User: The target is the molybdopterin synthase sulfur carrier subunit from a Gammaproteobacteria bacterium: MIKVRYIGMLSTNLEQDEEEVEWNEALSDVAALIDTICEGRAEVWSQSLHQKNLLISVNNSMVKANQLLSDGDEVMLLPPMSGG

The starting design is an antibody Fv: VH: QVQLVQSGGEVKKPGASVKVSCKASGYIFEYDGISWVRQAPGQGLEWMGWIFPFYGDTNYEQKFQGRVTMTTDTSTGTAYMELRSLTSDDTAVYYCARGVLSPPGEEEEDGLDVWGQGTTVTVSS VL: DIQLTQSPDSLAVSLGERATINCKSSQSLLSSYDGKNYLAWYQQKPGQPPKLLIYWASTRASGVPDRFSGSGSGTDFTLTISSLQAEDVAVYYCQQDLNFPLTFGGGTKVDIK

Computed backbone of the complex, before any changes:
Amino acid sequence: MIKVRYIGMLSTNLEQDEEEVEWNEALSDVAALIDTICEGRAEVWSQSLHQKNLLISVNNSMVKANQLLSDGDEVMLLPPMSGG
Amino acid sequence: QVQLVQSGGEVKKPGASVKVSCKASGYIFEYDGISWVRQAPGQGLEWMGWIFPFYGDTNYEQKFQGRVTMTTDTSTGTAYMELRSLTSDDTAVYYCARGVLSPPGEEEEDGLDVWGQGTTVTVSS
Amino acid sequence: DIQLTQSPDSLAVSLGERATINCKSSQSLLSSYDGKNYLAWYQQKPGQPPKLLIYWASTRASGVPDRFSGSGSGTDFTLTISSLQAEDVAVYYCQQDLNFPLTFGGGTKVDIK
């Protein structure tokens, strides 16, 4: 399982603060995980998780979207900090 | 304007530690990552690691894992890099640089767009 | 880790002529997430910090003269200075930021012939 946490306004807009996603080798990186999460859900999911400069942490380290994933990883998705 | 101003040069003996500061101004410090990059005399650029000030999250290059600690003080807008157990191989200019996980804005940008002036660390017996 | 190899190590180019610098990556720098190539170019003059010239392989950073251009995709990238000026004498570095650890090429020294 991959544990996913939604931080700040992401949690508010998605009306959910965390979930678990079943691990498989098709979940090779964070980009694939985001696509999986958004599949079949309301448009707010894709709008929120495909926004520019989404911040990503894997196992408490900030990473880029091509970060490889392993079974048991913990992913935090954070909204961009600027703008306003 | 956006600036990164580093602490002054230091002379250290082998086995000592050094802590270099990098004061940011002209932007919201918490919203952009800081890399530390060093350059030995006559050599190329070597990335040491990165810190994201808002969360304090770090990513260190493997060769420095266990010897380096990167921190920030968001109240002063200052990043710090501490390198322990110095050897003569650590003699270099140490730079801080802003970027990578760039903040969202009207225009997309990437790369290390603002650099500090550099801090010379000399390790000699 | 992604290794970057620059060529040549140095070159001398007559004032006003074209300078061409190559960077080869051990892995593709094309992101599956957004379709961009995560390669940057920096200029470093003696005694100065590096300065960002190009990001995403071909996008000029703010304030960079248009004689500097980047091209390439995947593993092979080029920095071109279309009409070399005296102030362009420097060492040039490519750098990838597709994945941590960030890595730099070995540098290319450009001189006036």
């Amino acid at each position: 399982m991959i544990k996913v946490r939604y931080i700040g306004m992401l949690s508010t807009n998605l009306e959910q603060d965390e979930e678990e996603v079943e691990w498989n080798e098709a979940l090779s990186d964070v980009a694939a995980l985001i696509d999986t999460i958004c599949e079949g859900r309301a448009e707010v999911w894709s709008q929120s998780l495909h926004q520019k400069n989404l911040l990503i942490s894997v196992n408490n380290s900030m990473v880029k979207a091509n970060q490889l994933l392993s079974d048991g990883d913990e992913v935090m998705l954070l909204p961009p900090m600027s703008g306003g | 304007q956006v600036q990164l101003v580093q602490s002054g040069g230091e002379v250290k003996k082998p086995g000592a530690s050094v802590k270099v500061s990098c004061k940011a101004s002209g932007y919201i410090f918490e919203y952009d990552g800081i890399s530390w990059v060093r350059q030995a005399p006559g050599q190329g650029l070597e990335w040491m690691g990165w810190i994201f000030p808002f969360y304090g999250d770090t990513n260190y290059e493997q060769k420095f894992q266990g010897r380096v600690t990167m921190t920030t003080d968001t109240s002063t807008g200052t990043a710090y890099m501490e390198l322990r157990s110095l050897t003569s191989d650590d003699t270099a200019v140490y730079y801080c640089a802003r970027g990578v996980l760039s903040p969202p804005g009207e225009e997309e940008e990437d790369g290390l767009d603002v650099w500090g002036q550099g801090t010379t660390v000399t390790v000699s017996s | 880790d992604i290794q970057l190899t620059q060529s040549p190590d140095s070159l001398a180019v007559s004032l006003g002529e074209r300078a061409t610098i190559n960077c080869k990556s051990s892995q593709s720098l094309l992101s599956s997430y957004d379709g961009k190539n995560y390669l940057a170019w920096y200029q470093q003059k003696p005694g100065q910090p590096p300065k960002l010239l190009i990001y995403w392989a071909s996008t000029r950073a703010s304030g960079v003269p248009d004689r500097f251009s980047g091209s390439g995709s995947g593993t092979d990238f080029t920095l071109t200075i279309s009409s070399l000026q005296a102030e362009d004498v420097a060492v040039y570095y490519c750098q990838q930021d597709l994945n941590f650890p960030l890595t730099f090429g070995g540098g290319t020294k450009v001189d006036i012939k």

Numbering runs sequentially along each chain. How does the design sit?

Reply: VH covers the target's L55, M62 and the stretch from L78 to S82, largely with aromatic side chains, while VH E108 pairs with target K52. VL meets target A31 and V63 through N66. Every structure and outcome here comes from computation, not from a lab measurement.

User: Say what VL Y33S does to the predicted interaction.

Reply: It loosens it greatly, so the start remains the running best. In CDR-L1, Y33 lies against target A31 and A65. With serine, no reliable pose emerges, which suggests that these small residues need a large side chain to cover them.

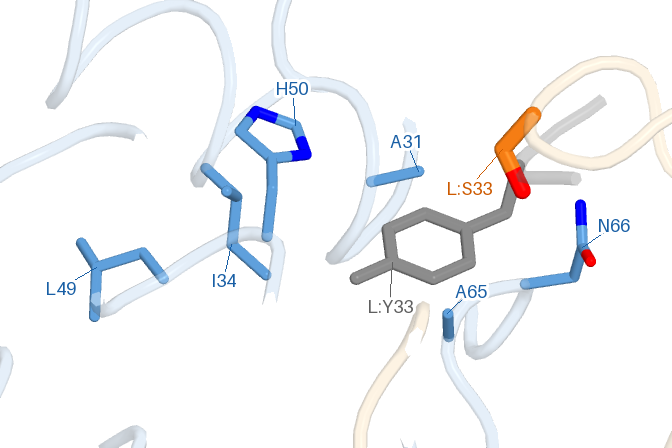
VL Y33S overlaid on the earlier pose near target A31, H50 and A65, with the old side chain gray, the new one orange and target residues blue. Throughout, dashed lines are the polar contacts of just the one model drawn; the text counts only contacts that most of the models share.

User: Would VL Y38E be a gain or a loss for binding?

Reply: A predicted gain, and this becomes the running best. Y38, in CDR-L1, only grazes target K64, and glutamate makes no lasting contact. Its negative charge may suit the nearby lysine. Elsewhere, VH Y31, Y55 and L101 gain contacts with target G83, L55 and N53, respectively.

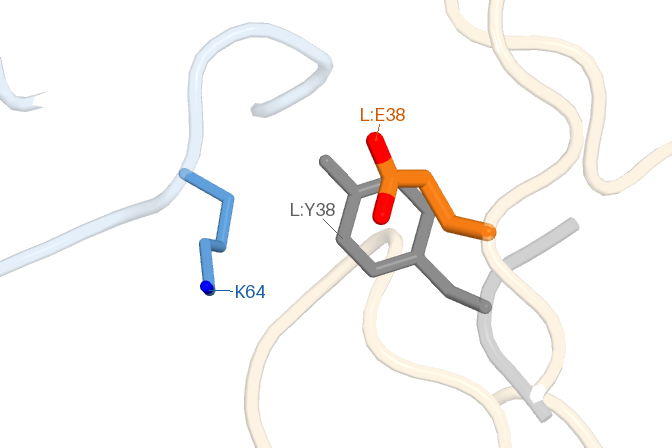
VL Y38E near target K64.

User: Would you expect VH F54R to loosen the binder's hold?

Reply: No, it is predicted to tighten it, and the edit is kept. This CDR-H2 position trades a ring against target M81 for a hydrogen bond to S82, although VH Y31 loses target G83 and VL Y33 loses a backbone bond to target Q51. A flexible side chain may fit this loop better.

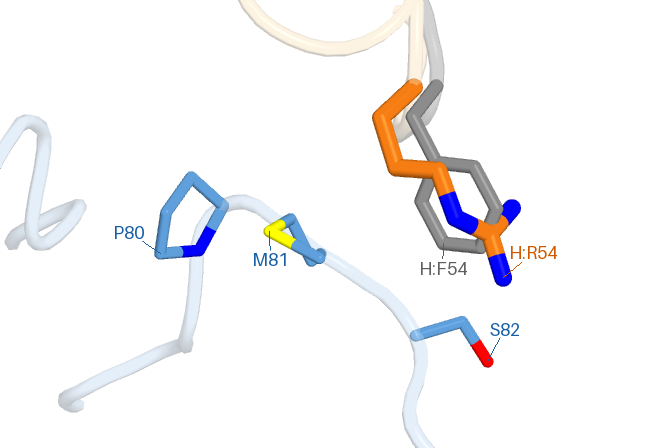
VH F54R beside target P80, M81 and S82.

User: Is the VL F100D design predicted to bind more strongly than the running best, or more weakly?

Reply: Much more weakly, so it is dropped. F100, in CDR-L3, rests across target M62, V63 and K64, whereas aspartate leaves the complex without a dependable pose. Putting a short, charged group on this largely nonpolar patch is probably costly, even with a lysine nearby.

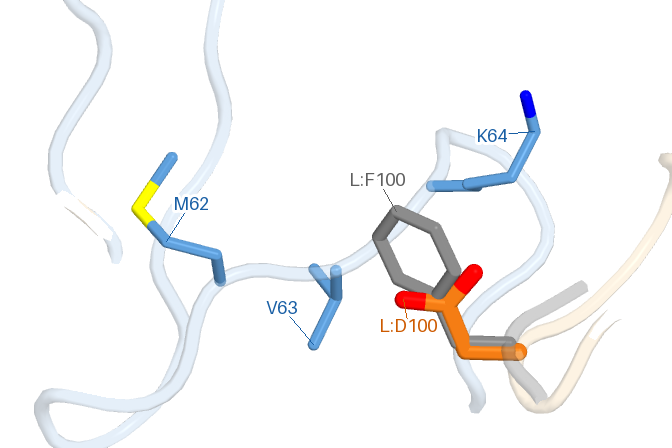
VL F100D overlaid on the earlier pose at target M62, V63 and K64.

User: How does VL L98F alter recognition of the target?

Reply: Predicted recognition is about the same, and leucine stays. Both side chains lean on target N66 from CDR-L3. The variant adds hydrogen bonds from its own backbone to N66 and from VL N99 to the target's Q67 backbone, but loses one between VL S32 and N66. These changes may cancel out.

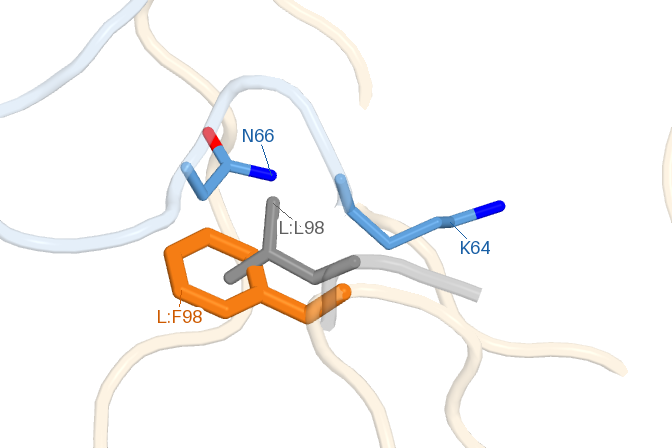
VL L98F near target K64 and N66.

User: What does VL N99W do to the interaction?

Reply: It loosens the modelled interaction sharply and is set aside. Asparagine sits against target N66, while tryptophan reaches L68 instead. VH R54 and VL Y33 gain contacts, so the contacts alone don't explain the drop. The bulky ring may fit poorly beside N66.

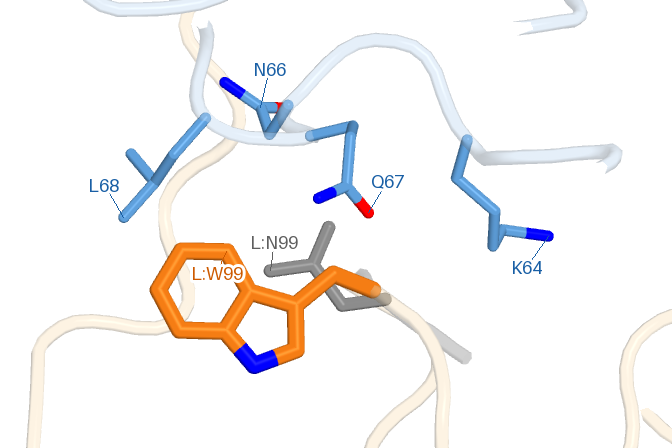
VL N99W among target K64, N66, Q67 and L68.

User: Is VL F100M a gain or a loss?

Reply: A large predicted loss, so phenylalanine stays. Methionine merely brushes target M62, V63 and K64, where the ring makes solid contact. Together with the aspartate result, this suggests that the patch needs a broad, flat surface and that hydrophobicity alone is insufficient.

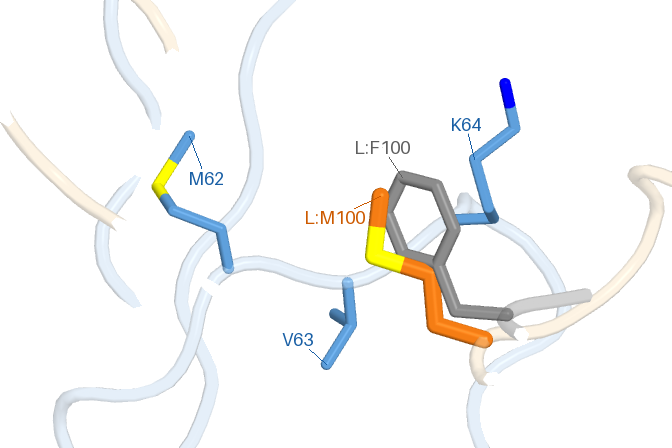
VL F100M at target M62, V63 and K64.

User: Would you expect VL S31N to loosen the hold?

Reply: Yes, the predicted hold is far weaker, and the running best stands. S31, in CDR-L1, hydrogen-bonds to target N66, and with asparagine the model settles on no trustworthy pose. Asparagine can form hydrogen bonds too, but its extra size may spoil the geometry.

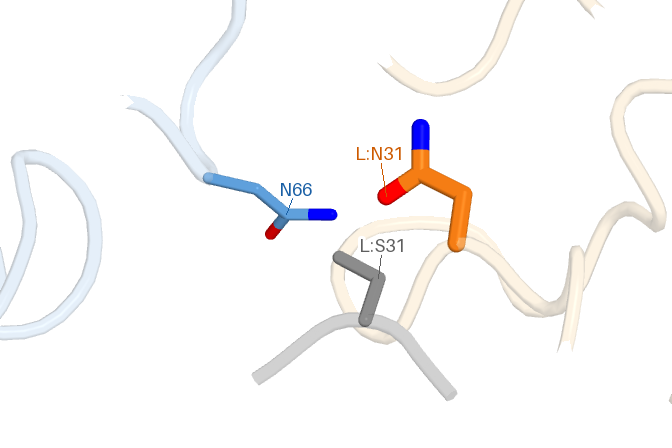
VL S31N beside target N66.

User: Which better describes the design with VH D32Q and VL N99L, a stronger binder or a weaker one?

Reply: A stronger predicted binder, and both edits carry forward. VH position 32, in CDR-H1, has no stable target contact either way. VL L99 keeps asparagine's contact with target N66, and VL Y33 regains its bond to the target's Q51 backbone. Removing a charge or adding a modest nonpolar group could help, but neither edit can be credited alone.

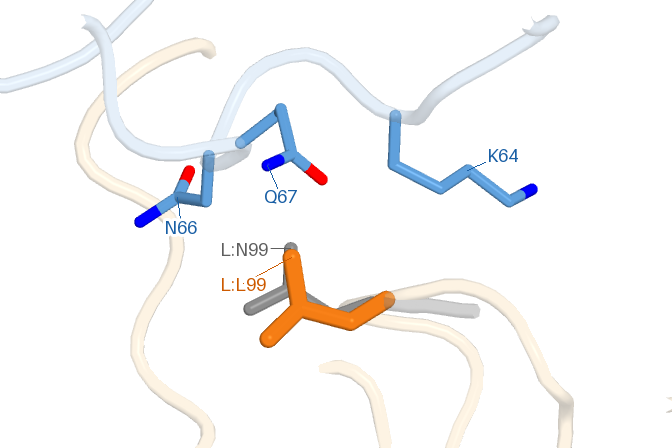
VL N99L near target K64, N66 and Q67.

User: How does VH R54L alter recognition?

Reply: It is essentially unchanged in the prediction, so arginine stays. In the current running best, R54 lies against target M81, and leucine does likewise. This suggests that neither the positive charge nor hydrogen bonding is essential here, and that an aliphatic side chain can serve.

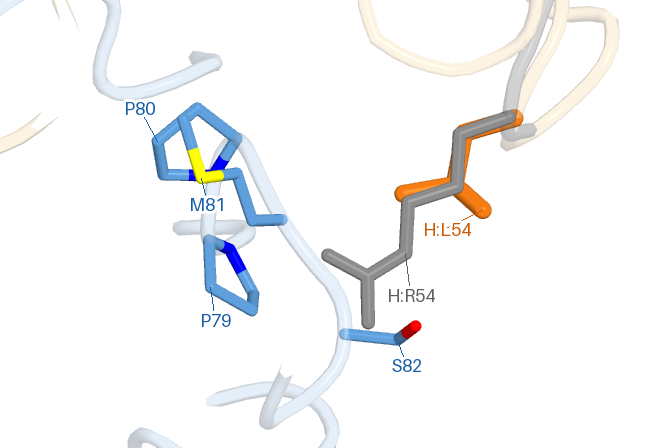
VH R54L beside target P79 through S82.

User: Say what VH D57R and VH S102K together do to the interaction.

Reply: They tighten the predicted interaction, giving a new running best. Position 57, in CDR-H2, touches target M62 before and after, while 102, in CDR-H3, stays without a persistent contact. Arginine's long stem may suit methionine, or the added positive charge may suit this acidic target overall. The contacts don't settle which edit helps.

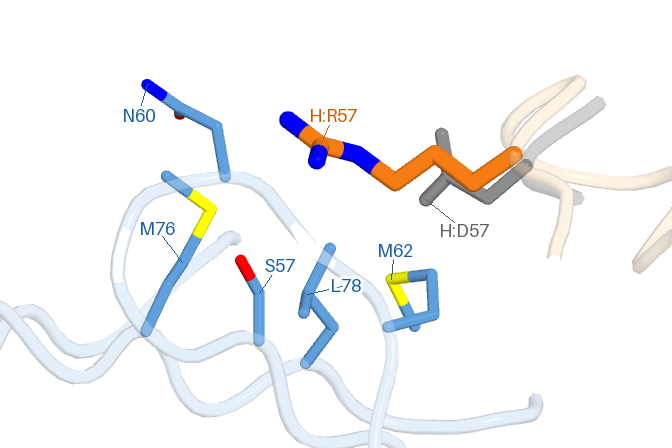
VH D57R near target S57, N60, M62, M76 and L78.

User: Would VH W50T be a gain or a loss?

Reply: A predicted loss, and it is not kept. W50, in CDR-H2, spans target L55 and M62, and threonine seems too short to reach them. VH F52 shifts from target P80 to M62 and M81, apparently without compensating, and VH R54 loses hydrogen bonds to target P79 and S82.

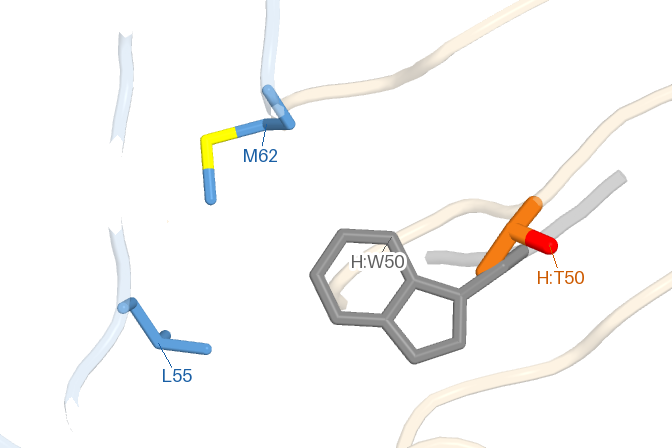
VH W50T facing target L55 and M62.

User: Would you expect VH N59M with VH D110E to loosen the hold?

Reply: Yes, it loosens in the model, so neither is retained. N59, in CDR-H2, hydrogen-bonds to the target's M62 backbone, which methionine's side chain cannot do. In CDR-H3, E110 preserves aspartate's salt bridge to target K52. VH R54 also loses contacts with target P79 and M81. The missing N59 bond is a plausible cause, but is not isolated.

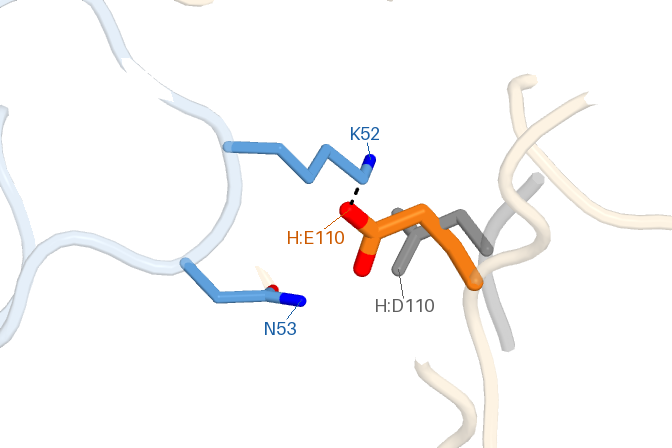
VH D110E near target K52 and N53.

User: Is the design with VH R54F and VL L99N a stronger binder than the running best, or a weaker one?

Reply: A far weaker one by prediction, so both reversions are discarded. Phenylalanine still touches target M81 but cannot make arginine's hydrogen bonds to S82 and the P79 and M81 backbone. VL position 99 meets target N66 either way, while several CDR-H2 contacts rearrange. The drop agrees with the earlier gain from F54R, though the two edits' shares are unknown.

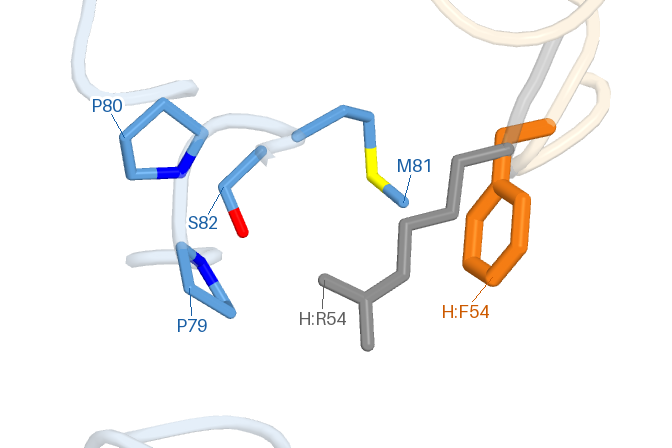
VH R54F beside target P79 through S82.

User: How does VL Y33I alter recognition?

Reply: Predicted recognition worsens, and tyrosine stays. Y33 now contacts target A31, I34, H50 and A65 and hydrogen-bonds to the backbone of L49 and Q51. Isoleucine keeps only A31 and A65, and VH W50 and R54 lose contacts too. It seems to do part of the job, lacking tyrosine's reach and hydroxyl.

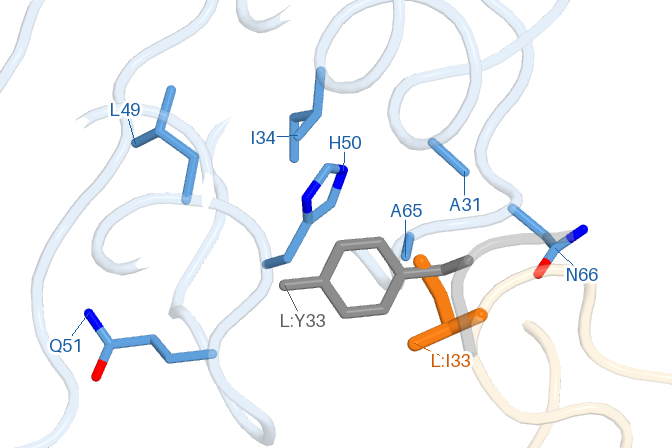
VL Y33I among target A31, I34, L49, H50, Q51 and A65.

User: Which design is best overall?

Reply: The one carrying VH D32Q, F54R, D57R and S102K with VL Y38E and N99L. It is predicted to bind far better than the start, with a confidently modelled interface: VH: QVQLVQSGGEVKKPGASVKVSCKASGYIFEYQGISWVRQAPGQGLEWMGWIFPRYGRTNYEQKFQGRVTMTTDTSTGTAYMELRSLTSDDTAVYYCARGVLKPPGEEEEDGLDVWGQGTTVTVSS VL: DIQLTQSPDSLAVSLGERATINCKSSQSLLSSYDGKNELAWYQQKPGQPPKLLIYWASTRASGVPDRFSGSGSGTDFTLTISSLQAEDVAVYYCQQDLLFPLTFGGGTKVDIK

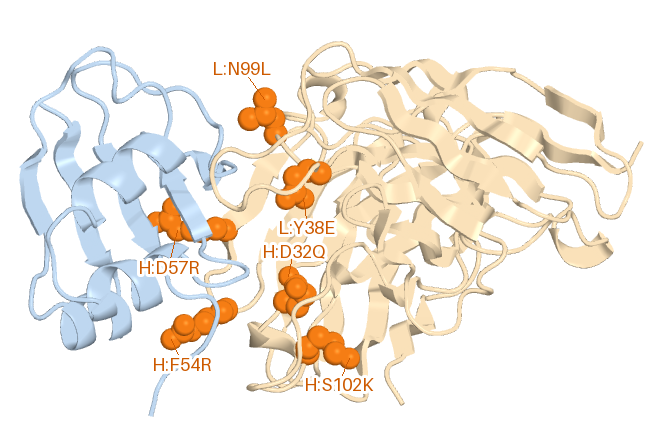
The final complex, with the target pale blue, the binder pale orange and side chains that differ from the start as orange spheres.

User: What does this target want from a binder?

Reply: The predictions favor aromatic side chains at three sites: VL Y33 between target A31 and H50, VL F100 across target M62 to K64, and VH W50 over target L55 and M62. Around target N66, they favor a small serine at VL 31, tolerate leucine or phenylalanine at VL 98, and accept leucine at VL 99.

Beside target M81, arginine or leucine at VH 54 is preferred to phenylalanine. Acidic residues suit the target's lysines, with VH D110 pairing with K52, and VL D97 and E38 lying near K64. VH R57 against target M62 and VH N59 bonding to its backbone belong to the favored design, though both are tested only in paired edits.

The predictions argue against replacing the three aromatics with smaller side chains, enlarging VL S31, or placing tryptophan at VL 99.